Side-chain chemistry at an antibody interface with a DksA C4-type domain-containing protein

A surface crowded with charged side chains is hard to grip. Burying a charge strips away its water, a cost that must be repaid with polar partners or close nonpolar packing. The target here, a DksA C4-type domain-containing protein, poses this problem to an antibody Fv. Nothing is measured experimentally: all structures and binding effects are computational predictions.

Target sequence: MLKDSIAQADKARLEWMLQQVEDHVARLREERSRLAPDSLEWGWVDEALFEARSLRRNLRTALRMAGSLFECERCGAIHNPEWVAAYGLRCDAECDGRLREVEV

Starting Fv: VH: QVQLVESGGGSVQPGRSLRLSCEASGFIFRLNAMHWVRQPPGKGLEWVSSINVLGDTTAYADSVKGRFTISRDNARNSLYLQMNSLRLEDTAFYYCAKLPANAESGENGEDYWGQGTLVTVSS VL: QSVLTQPPSASGTPGQRVTISCSGSSSNIGKNPVYWYQQLPGTAPKLLIYRNDKRPSGVPDRFSGSRSGTSASLAISGLRSEDEADYYCAALDSSLNLGWVFGTGTKVTVL

Computed backbone of the complex, before any changes:
Amino acid sequence: MLKDSIAQADKARLEWMLQQVEDHVARLREERSRLAPDSLEWGWVDEALFEARSLRRNLRTALRMAGSLFECERCGAIHNPEWVAAYGLRCDAECDGRLREVEV
Amino acid sequence: QVQLVESGGGSVQPGRSLRLSCEASGFIFRLNAMHWVRQPPGKGLEWVSSINVLGDTTAYADSVKGRFTISRDNARNSLYLQMNSLRLEDTAFYYCAKLPANAESGENGEDYWGQGTLVTVSS
Amino acid sequence: QSVLTQPPSASGTPGQRVTISCSGSSSNIGKNPVYWYQQLPGTAPKLLIYRNDKRPSGVPDRFSGSRSGTSASLAISGLRSEDEADYYCAALDSSLNLGWVFGTGTKVTVL
């Protein structure tokens, strides 16, 4: 059962994760700048940088919503900020309900 | 272990009121939408009412709108059904339930039912 | 008000396959997953199938479900005497937030 796992990552943990990703983005940018643009290694680093920036964006969204839960207006399912960061304010592939922030 | 225990059923004359209670344990009540489902003796299941986690969204079957009011007290893990202007056709077992959500909810679909409380409306 | 239509009864001998249809509308089965319940005499309903075709832990694989369009079906293969019960389909109805509809119920008899 996922009862206690519905609890959100706290703000401090999300901030720590964001700092780790910020450091990783910075390192990848510096590494890419040292590689020849036509090298295989440049391409691998560039792909990693794209993925790291995507994660950074999602973490920033989750921090804006830290401490909240989200309820599907259609079916009543509860989602955490991590879900919202990954998939937006939508419930599930099998449910077209929108999520509404709730204070619980 | 999950439990939902209904109480407050009984026999009343048409036009009277009853209030049903349901006490929950074994799951995080405040994070689950809750429902009342009824079953007249020897007949099928009928959804009656639902309430969201905060209690600010409610839904009712047409047959009970305006007469029944669902509510919850999250601090007491309790669900209620106020039934006013009772009619003969309201005679049924009333189940407190947590019905599944459309979102996938782990390995075992999550729903919970009480054993029901009998409401008899007769003159 | 919406209702999901089921046949009132179905029967089979032990070992046979029995199917139960459930007919709804575009606002319920057409948009929402279907759930199936078994109700043994004198007991609360028990969830057999969730989200169209998935079984909770402890439900034998001889129970299966499907959904197509605005209809759904429950199949019981290898019918056993303990399967004699009432069966209900259910779904959310998108005309209401948190609104549910149940099927009319099917009594399964094992001959």

Numbering is sequential along each chain and follows no antibody scheme. Residues labelled heavy or light belong to the antibody, and all others to the target. Each variant is built on the running best and compared with it.

The first variant combines heavy T57->K in CDR-H2, heavy G109->H in CDR-H3 and light K31->R in CDR-L1. The starting design cannot be placed reliably on the target, so the old residues have no known partners. The combination is predicted to improve binding and becomes the running best. Light R31 forms a salt bridge with D96, despite the positive R74 nearby. Heavy K57 grazes R100, and heavy H109 finds no lasting partner. The salt bridge may help anchor the antibody, though its effect is not isolated.

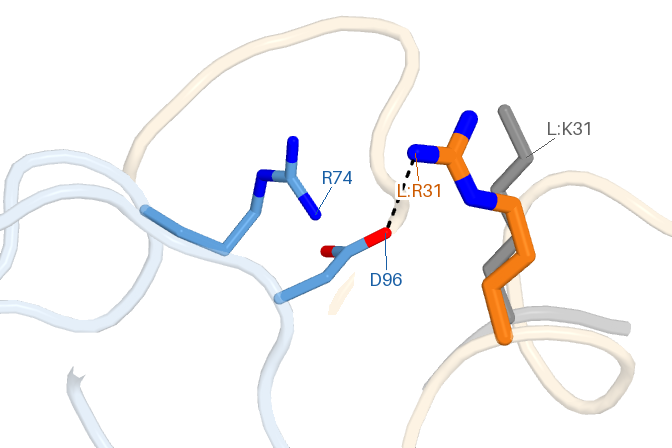
Light K31->R near R74 and D96, with the old side chain gray, the new one orange and target residues blue. Only one of the repeated predictions is pictured each time, with dashes for its possible hydrogen bonds; the text goes by what most predictions agree on, which may be fewer bonds.

Next come heavy E110->K, at a CDR-H3 position without consistent contact, and light L92->Y, where the CDR-L3 leucine rests on C75. The calculation favors the pair, and both are kept. Light Y92 still rests on C75 and adds a hydrogen bond to its backbone, while heavy K110 remains unengaged. Elsewhere, heavy V53 meets E71 and light N52 bonds to E94, although light S94 leaves R74. Tyrosine plausibly suits this loop by offering both a flat face and a hydroxyl.

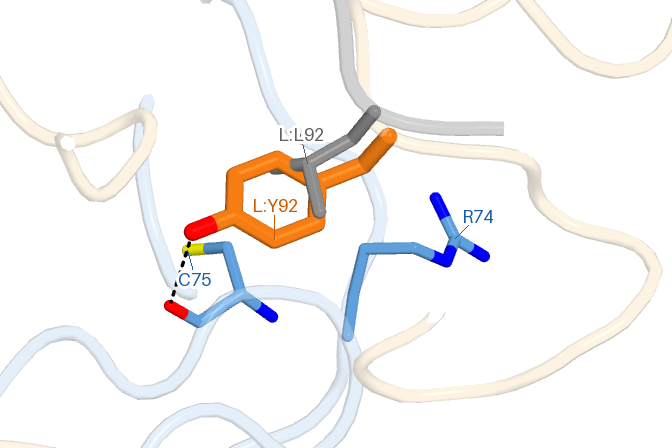
Light L92->Y beside R74 and C75.

Heavy N102->M, heavy N108->Y and light L98->W enlarge residues in both CDR3 loops. Heavy N102 lies against C75 and C95, heavy N108 touches A77 and bonds to the I78 backbone, and light L98 touches C75 while pairing backbones with R74. The variant is strongly disfavored by the calculation and is dropped. No reliable pose remains, perhaps because the added bulk crowds the cysteine loops.

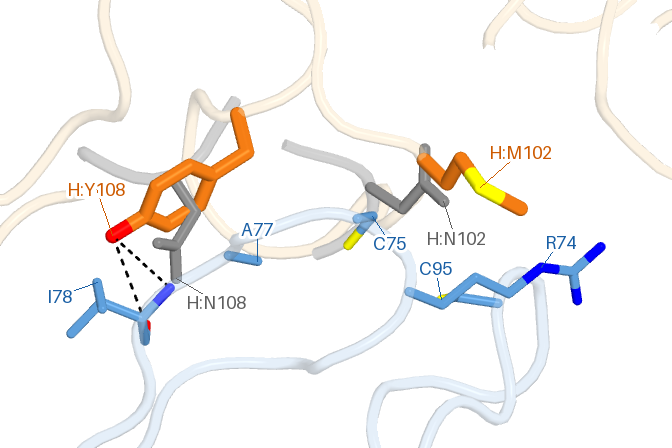
Heavy N102->M and heavy N108->Y with R74, C75, A77, I78 and C95.

Heavy L54->D alters a CDR-H2 leucine that contacts V102, and heavy N108->P alters the asparagine at A77 and I78. Together they are predicted to impair binding severely, so neither stays. The antibody's placement becomes uncertain. Aspartate would put a charge against a nonpolar valine, and proline cannot donate a hydrogen bond, so either could be responsible.

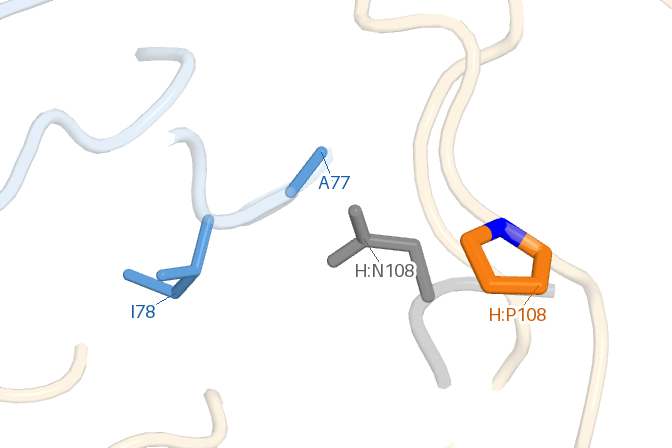
Heavy N108->P near A77 and I78, with the variant laid onto the earlier pose.

In heavy I28->W with heavy A103->V, the CDR-H1 isoleucine has no regular partner and the CDR-H3 alanine sits against D92. The calculation disfavors this pair by a wide margin, and it is discarded. With no dependable model, the cause is open, though a branched valine may not fit where alanine does.

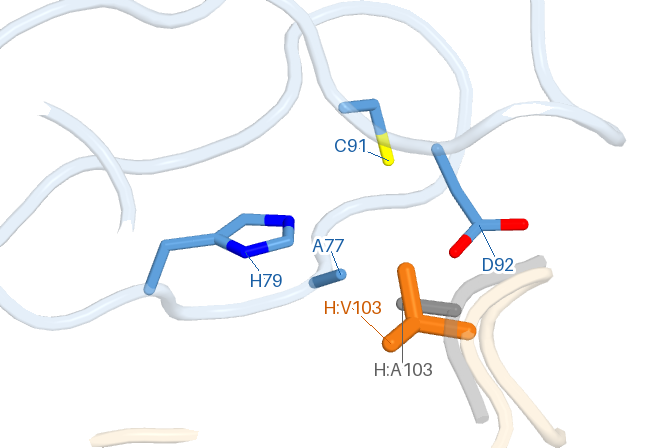
Heavy A103->V among A77, H79, C91 and D92.

Heavy R30->L is paired with light D93->E. The CDR-H1 arginine only brushes V104, and the CDR-L3 aspartate only brushes R74. This variant is strongly favored by the calculation and takes over as the running best. The pose shifts: heavy L30 lies on W16 and M17, and heavy I28 now nestles against V21, H24 and L55. In exchange, heavy L31 leaves L69 and V104, and heavy V53 loses its backbone bond to E71. Light E93 remains marginal. The likely gain is that a more hydrophobic CDR-H1 can cover an oily patch on the helices, although the leucine is not tested alone.

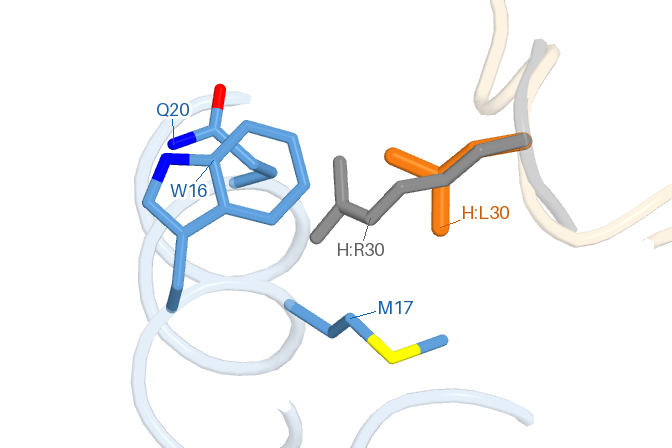
Heavy R30->L with W16, M17 and Q20, the old binder laid onto the new pose.

Heavy I28->V shortens the side chain on V21, H24 and L55, while light N52->S changes a CDR-L2 residue now without stable contact. The pair is predicted to impair binding and is set aside. Heavy V28 touches H24, A52 and L55 but no longer V21, and light S52 stays unengaged. Light R51 gains a salt bridge with D92, but contacts from heavy S105, heavy K110 and light S57 disappear. Even one carbon less may loosen the fit against the helices.

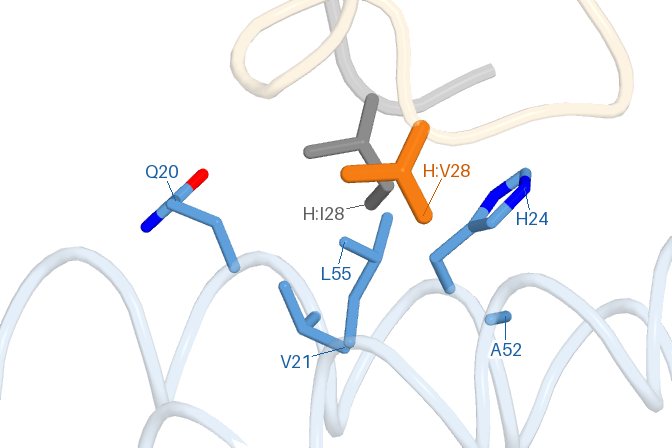
Heavy I28->V with Q20, V21, H24, A52 and L55.

Another variant joins light S57->D and light Y92->S. The CDR-L2 serine lies against G43 and E47, its backbone bonding to W44 and E47. The tyrosine covers R74 and C75 and bonds to the C75 backbone. Predicted binding is greatly impaired, and the running best stands. Light D57 loses hold of the target, and light S92 scarcely reaches C75. The pose moves, returning heavy N108 to A77 and I78 but pulling heavy I28 off its patch. Repulsion from E47 and loss of the aromatic ring are both plausible causes.

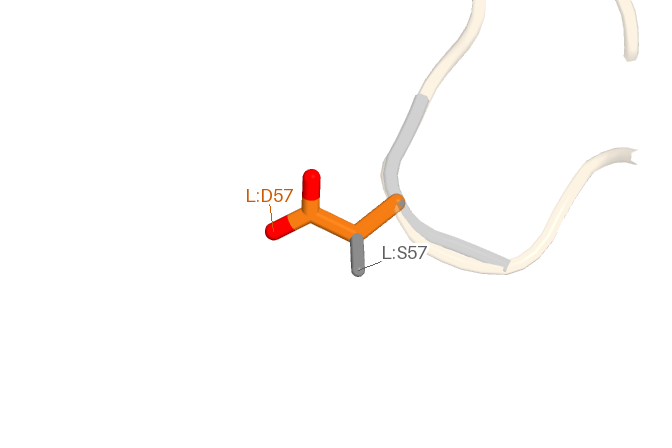
Light S57->D, with the old binder laid onto the new pose and no target residue close enough to draw.

Heavy E107->Y, heavy Y112->S and light P56->T follow. Heavy E107 leans on F50, heavy Y112 skims A48 and E51, and light P56 skims E47. The calculation strongly disfavors the set, which is not kept. Heavy Y107 settles on E51 instead of F50, heavy S112 has no persistent contact, and light T56 remains peripheral. Heavy K110 leaves E51, and light N32 and light S94 lose their bonds to R74, suggesting a disturbance that spreads across the interface.

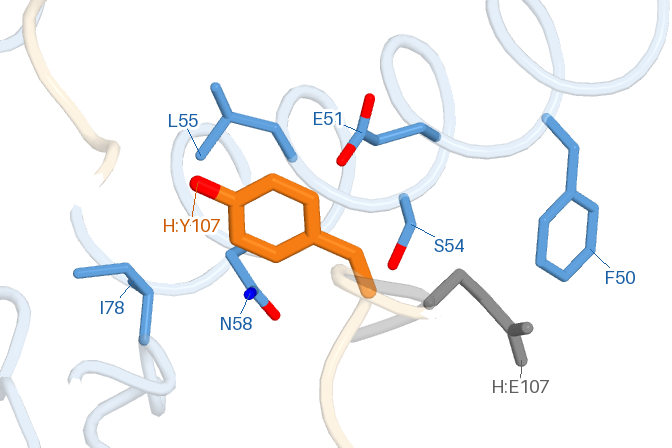
Heavy E107->Y near F50, E51, S54 and L55.

Heavy I28->A trims the residue on V21, H24 and L55, and heavy N52->D changes a CDR-H2 asparagine that touches and hydrogen-bonds to E71. A large impairment of binding is predicted, and both are abandoned. No trustworthy pose emerges. Alanine probably underfills the helical patch, while aspartate would set one carboxylate against another.

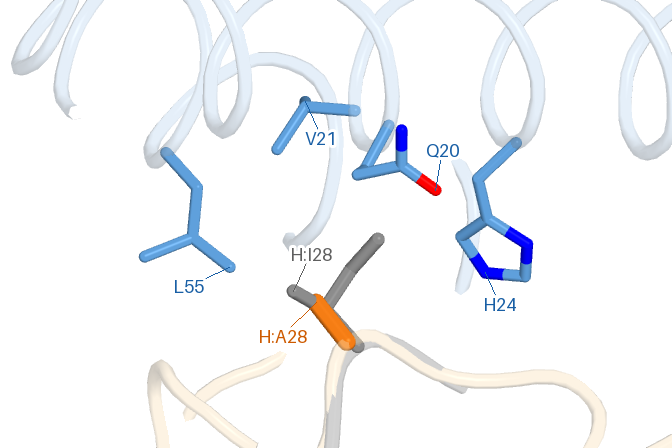
Heavy I28->A with Q20, V21, H24 and L55, the variant laid onto the earlier pose.

Heavy G26->H, heavy I28->K and heavy N108->K arrive together. The glycine just reaches H24, the isoleucine occupies its helical patch, and the asparagine now only grazes E51 and A77. This variant is heavily disfavored by the calculation and goes no further. Its orientation is unresolved. Added positive charge might seem apt near glutamates, but heavy K28 would bring it to a largely nonpolar spot.

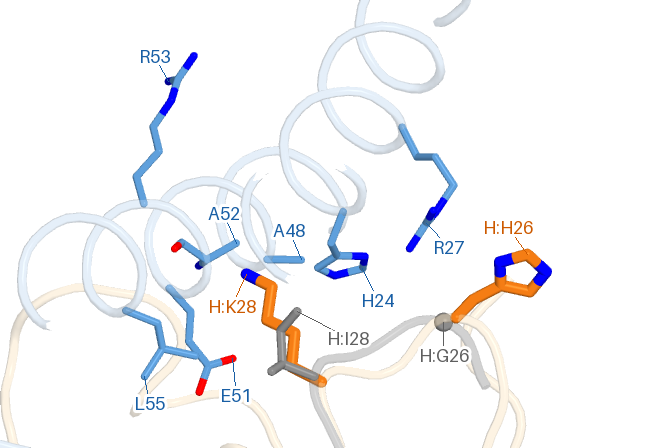
Heavy I28->K and heavy G26->H near H24, R27, E51 and L55, the variant laid onto the earlier pose.

Heavy E104->I and light S57->A alter residues that hydrogen-bond through their backbones: the CDR-H3 glutamate to D92, and the serine to W44 and E47, while also touching G43. The pair is predicted to improve binding and is carried forward. The backbone bonds survive, light A57 keeps the serine's packing, and heavy I104 adds contact with E94. Removing a negative charge near D92 and E94 probably helps, and the serine hydroxyl appears dispensable.

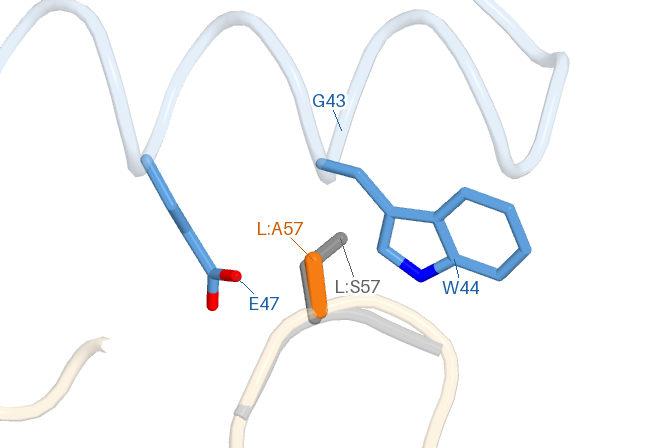
Light S57->A with G43, W44 and E47.

Heavy I28->V returns, now with heavy N52->Y, affecting the contacts with V21, H24 and L55 and the hydrogen bond to E71. The calculation comes down hard against the pair, leaving the running best unchanged. The model no longer settles on a pose. Since the earlier valine variant suffers less, a bulky ring beside E71 may add to the damage, though the backgrounds differ.

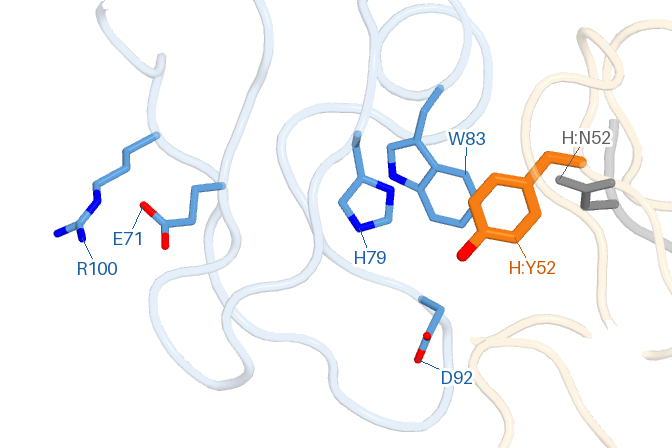
Heavy N52->Y among E71, H79, W83, D92 and R100.

Heavy L30->Y, light R31->K and light Y92->K change the leucine on W16 and M17, the arginine paired with D96, and the tyrosine on R74 and C75. Binding is predicted to be much impaired, and none is retained. Without a credible pose, the effects cannot be separated. Light K92 would trade the ring for a positive charge beside R74, and heavy Y30 may be too large.

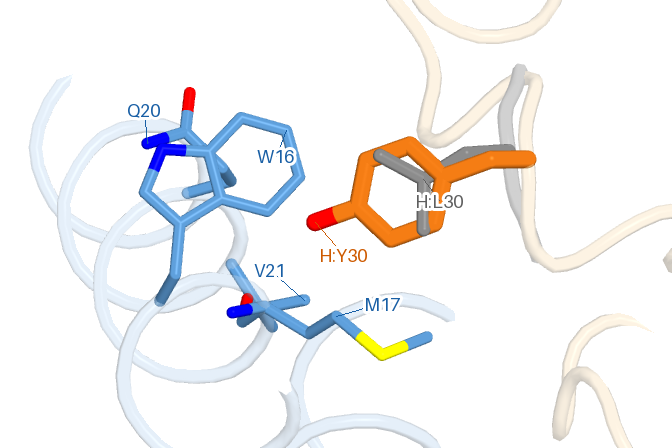
Heavy L30->Y with W16, M17, Q20 and V21, the variant laid onto the earlier pose.

Heavy I28->T changes the isoleucine on the helices, alongside two reversions: light A57->S at G43, W44 and E47, and light Y92->L at R74 and C75. The variant is sharply disfavored by the calculation and is dropped. Its position on the target is uncertain. Threonine is smaller and more polar than isoleucine, and leucine lacks tyrosine's hydroxyl, so separate anchors may weaken at once.

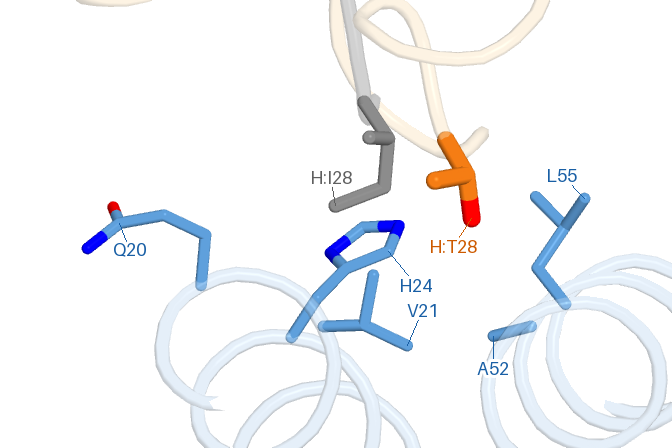
Heavy I28->T with Q20, V21, H24, A52 and L55.

Within CDR-H3, heavy A101->D changes an alanine tucked against C75 and A77, and heavy H109->G removes a side chain that now touches and bonds to E47. The calculation predicts a severe impairment of binding, and the pair is rejected. No convincing complex forms. Aspartate would probably be buried without a partner, while glycine gives up the E47 contact and may loosen the loop.

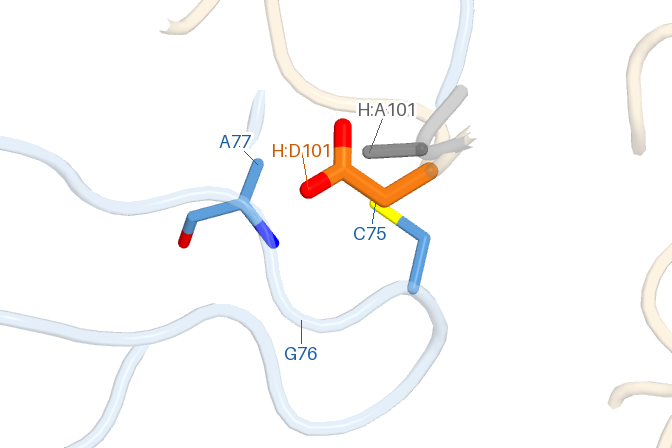
Heavy A101->D near C75, G76 and A77, the variant laid onto the earlier pose.

In CDR-L3, light S94->I changes a serine bonded to R74, and light L98->N changes a leucine whose backbone pairs with those of E73 and R74. The calculation strongly disfavors them, and neither is adopted. Both new residues touch R74, and light N98 bonds to the E73 backbone, but their hydrogen bonds to R74 are gone. Heavy K57 also leaves R100, and heavy H109 loses its bond to E47. Packing alone seems a poor substitute for these directional bonds.

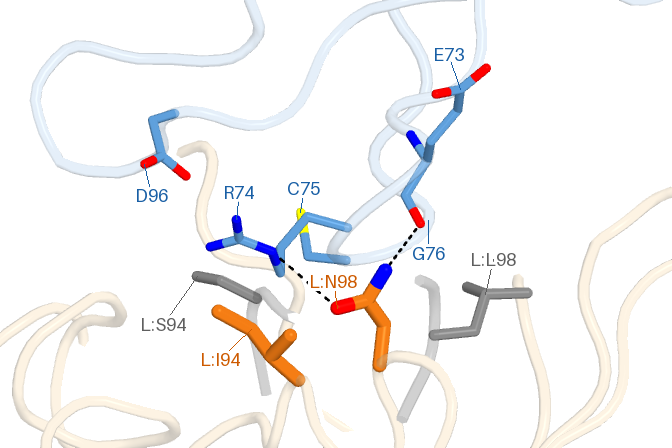
Light L98->N and light S94->I with E73, R74, C75, G76 and D96.

The overall best is the variant that introduces heavy E104->I and light S57->A. It also carries heavy R30->L, T57->K, G109->H and E110->K, and light K31->R, L92->Y and D93->E. Its modelled interface is confident, and its predicted binding is far better than the start's.

Final Fv: VH: QVQLVESGGGSVQPGRSLRLSCEASGFIFLLNAMHWVRQPPGKGLEWVSSINVLGDKTAYADSVKGRFTISRDNARNSLYLQMNSLRLEDTAFYYCAKLPANAISGENHKDYWGQGTLVTVSS VL: QSVLTQPPSASGTPGQRVTISCSGSSSNIGRNPVYWYQQLPGTAPKLLIYRNDKRPAGVPDRFSGSRSGTSASLAISGLRSEDEADYYCAAYESSLNLGWVFGTGTKVTVL

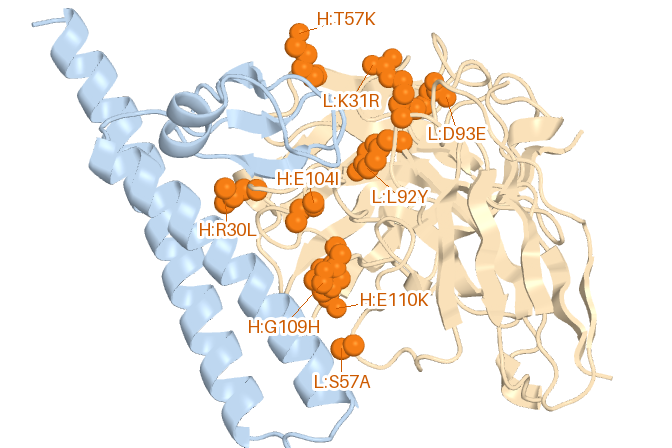
The whole final complex, with the target pale blue, the binder pale orange and side chains that differ from the start as orange spheres.

For this target, the predictions favor medium-sized aliphatic side chains on the helical patch: heavy I28 on V21, H24 and L55, heavy L30 on W16 and M17, and heavy L31 on M17 and L55. Along E73 to C75, they favor the ring and hydroxyl of light Y92, hydrogen bonds from light N32 and light S94, and the backbone pairing of light L98. Compact, neutral heavy A101 and heavy N102 fit against the cysteine loops, and heavy L54 covers V102.

Acidic target residues are best met by positive or neutral partners: light R31 at D96, heavy K98 at E51, heavy H109 and heavy K110 at E47, heavy N52 at E71, and heavy I104 at E94. Light position 57 seems to need a small, uncharged residue that lets its backbone reach W44 and E47.

The predictions argue against shrinking or adding polarity to heavy I28, giving up light Y92, crowding the cysteine loops, and placing carboxylates against E47, E71 or nonpolar surfaces. Because every variant combines replacements, these preferences are inferences about individual positions.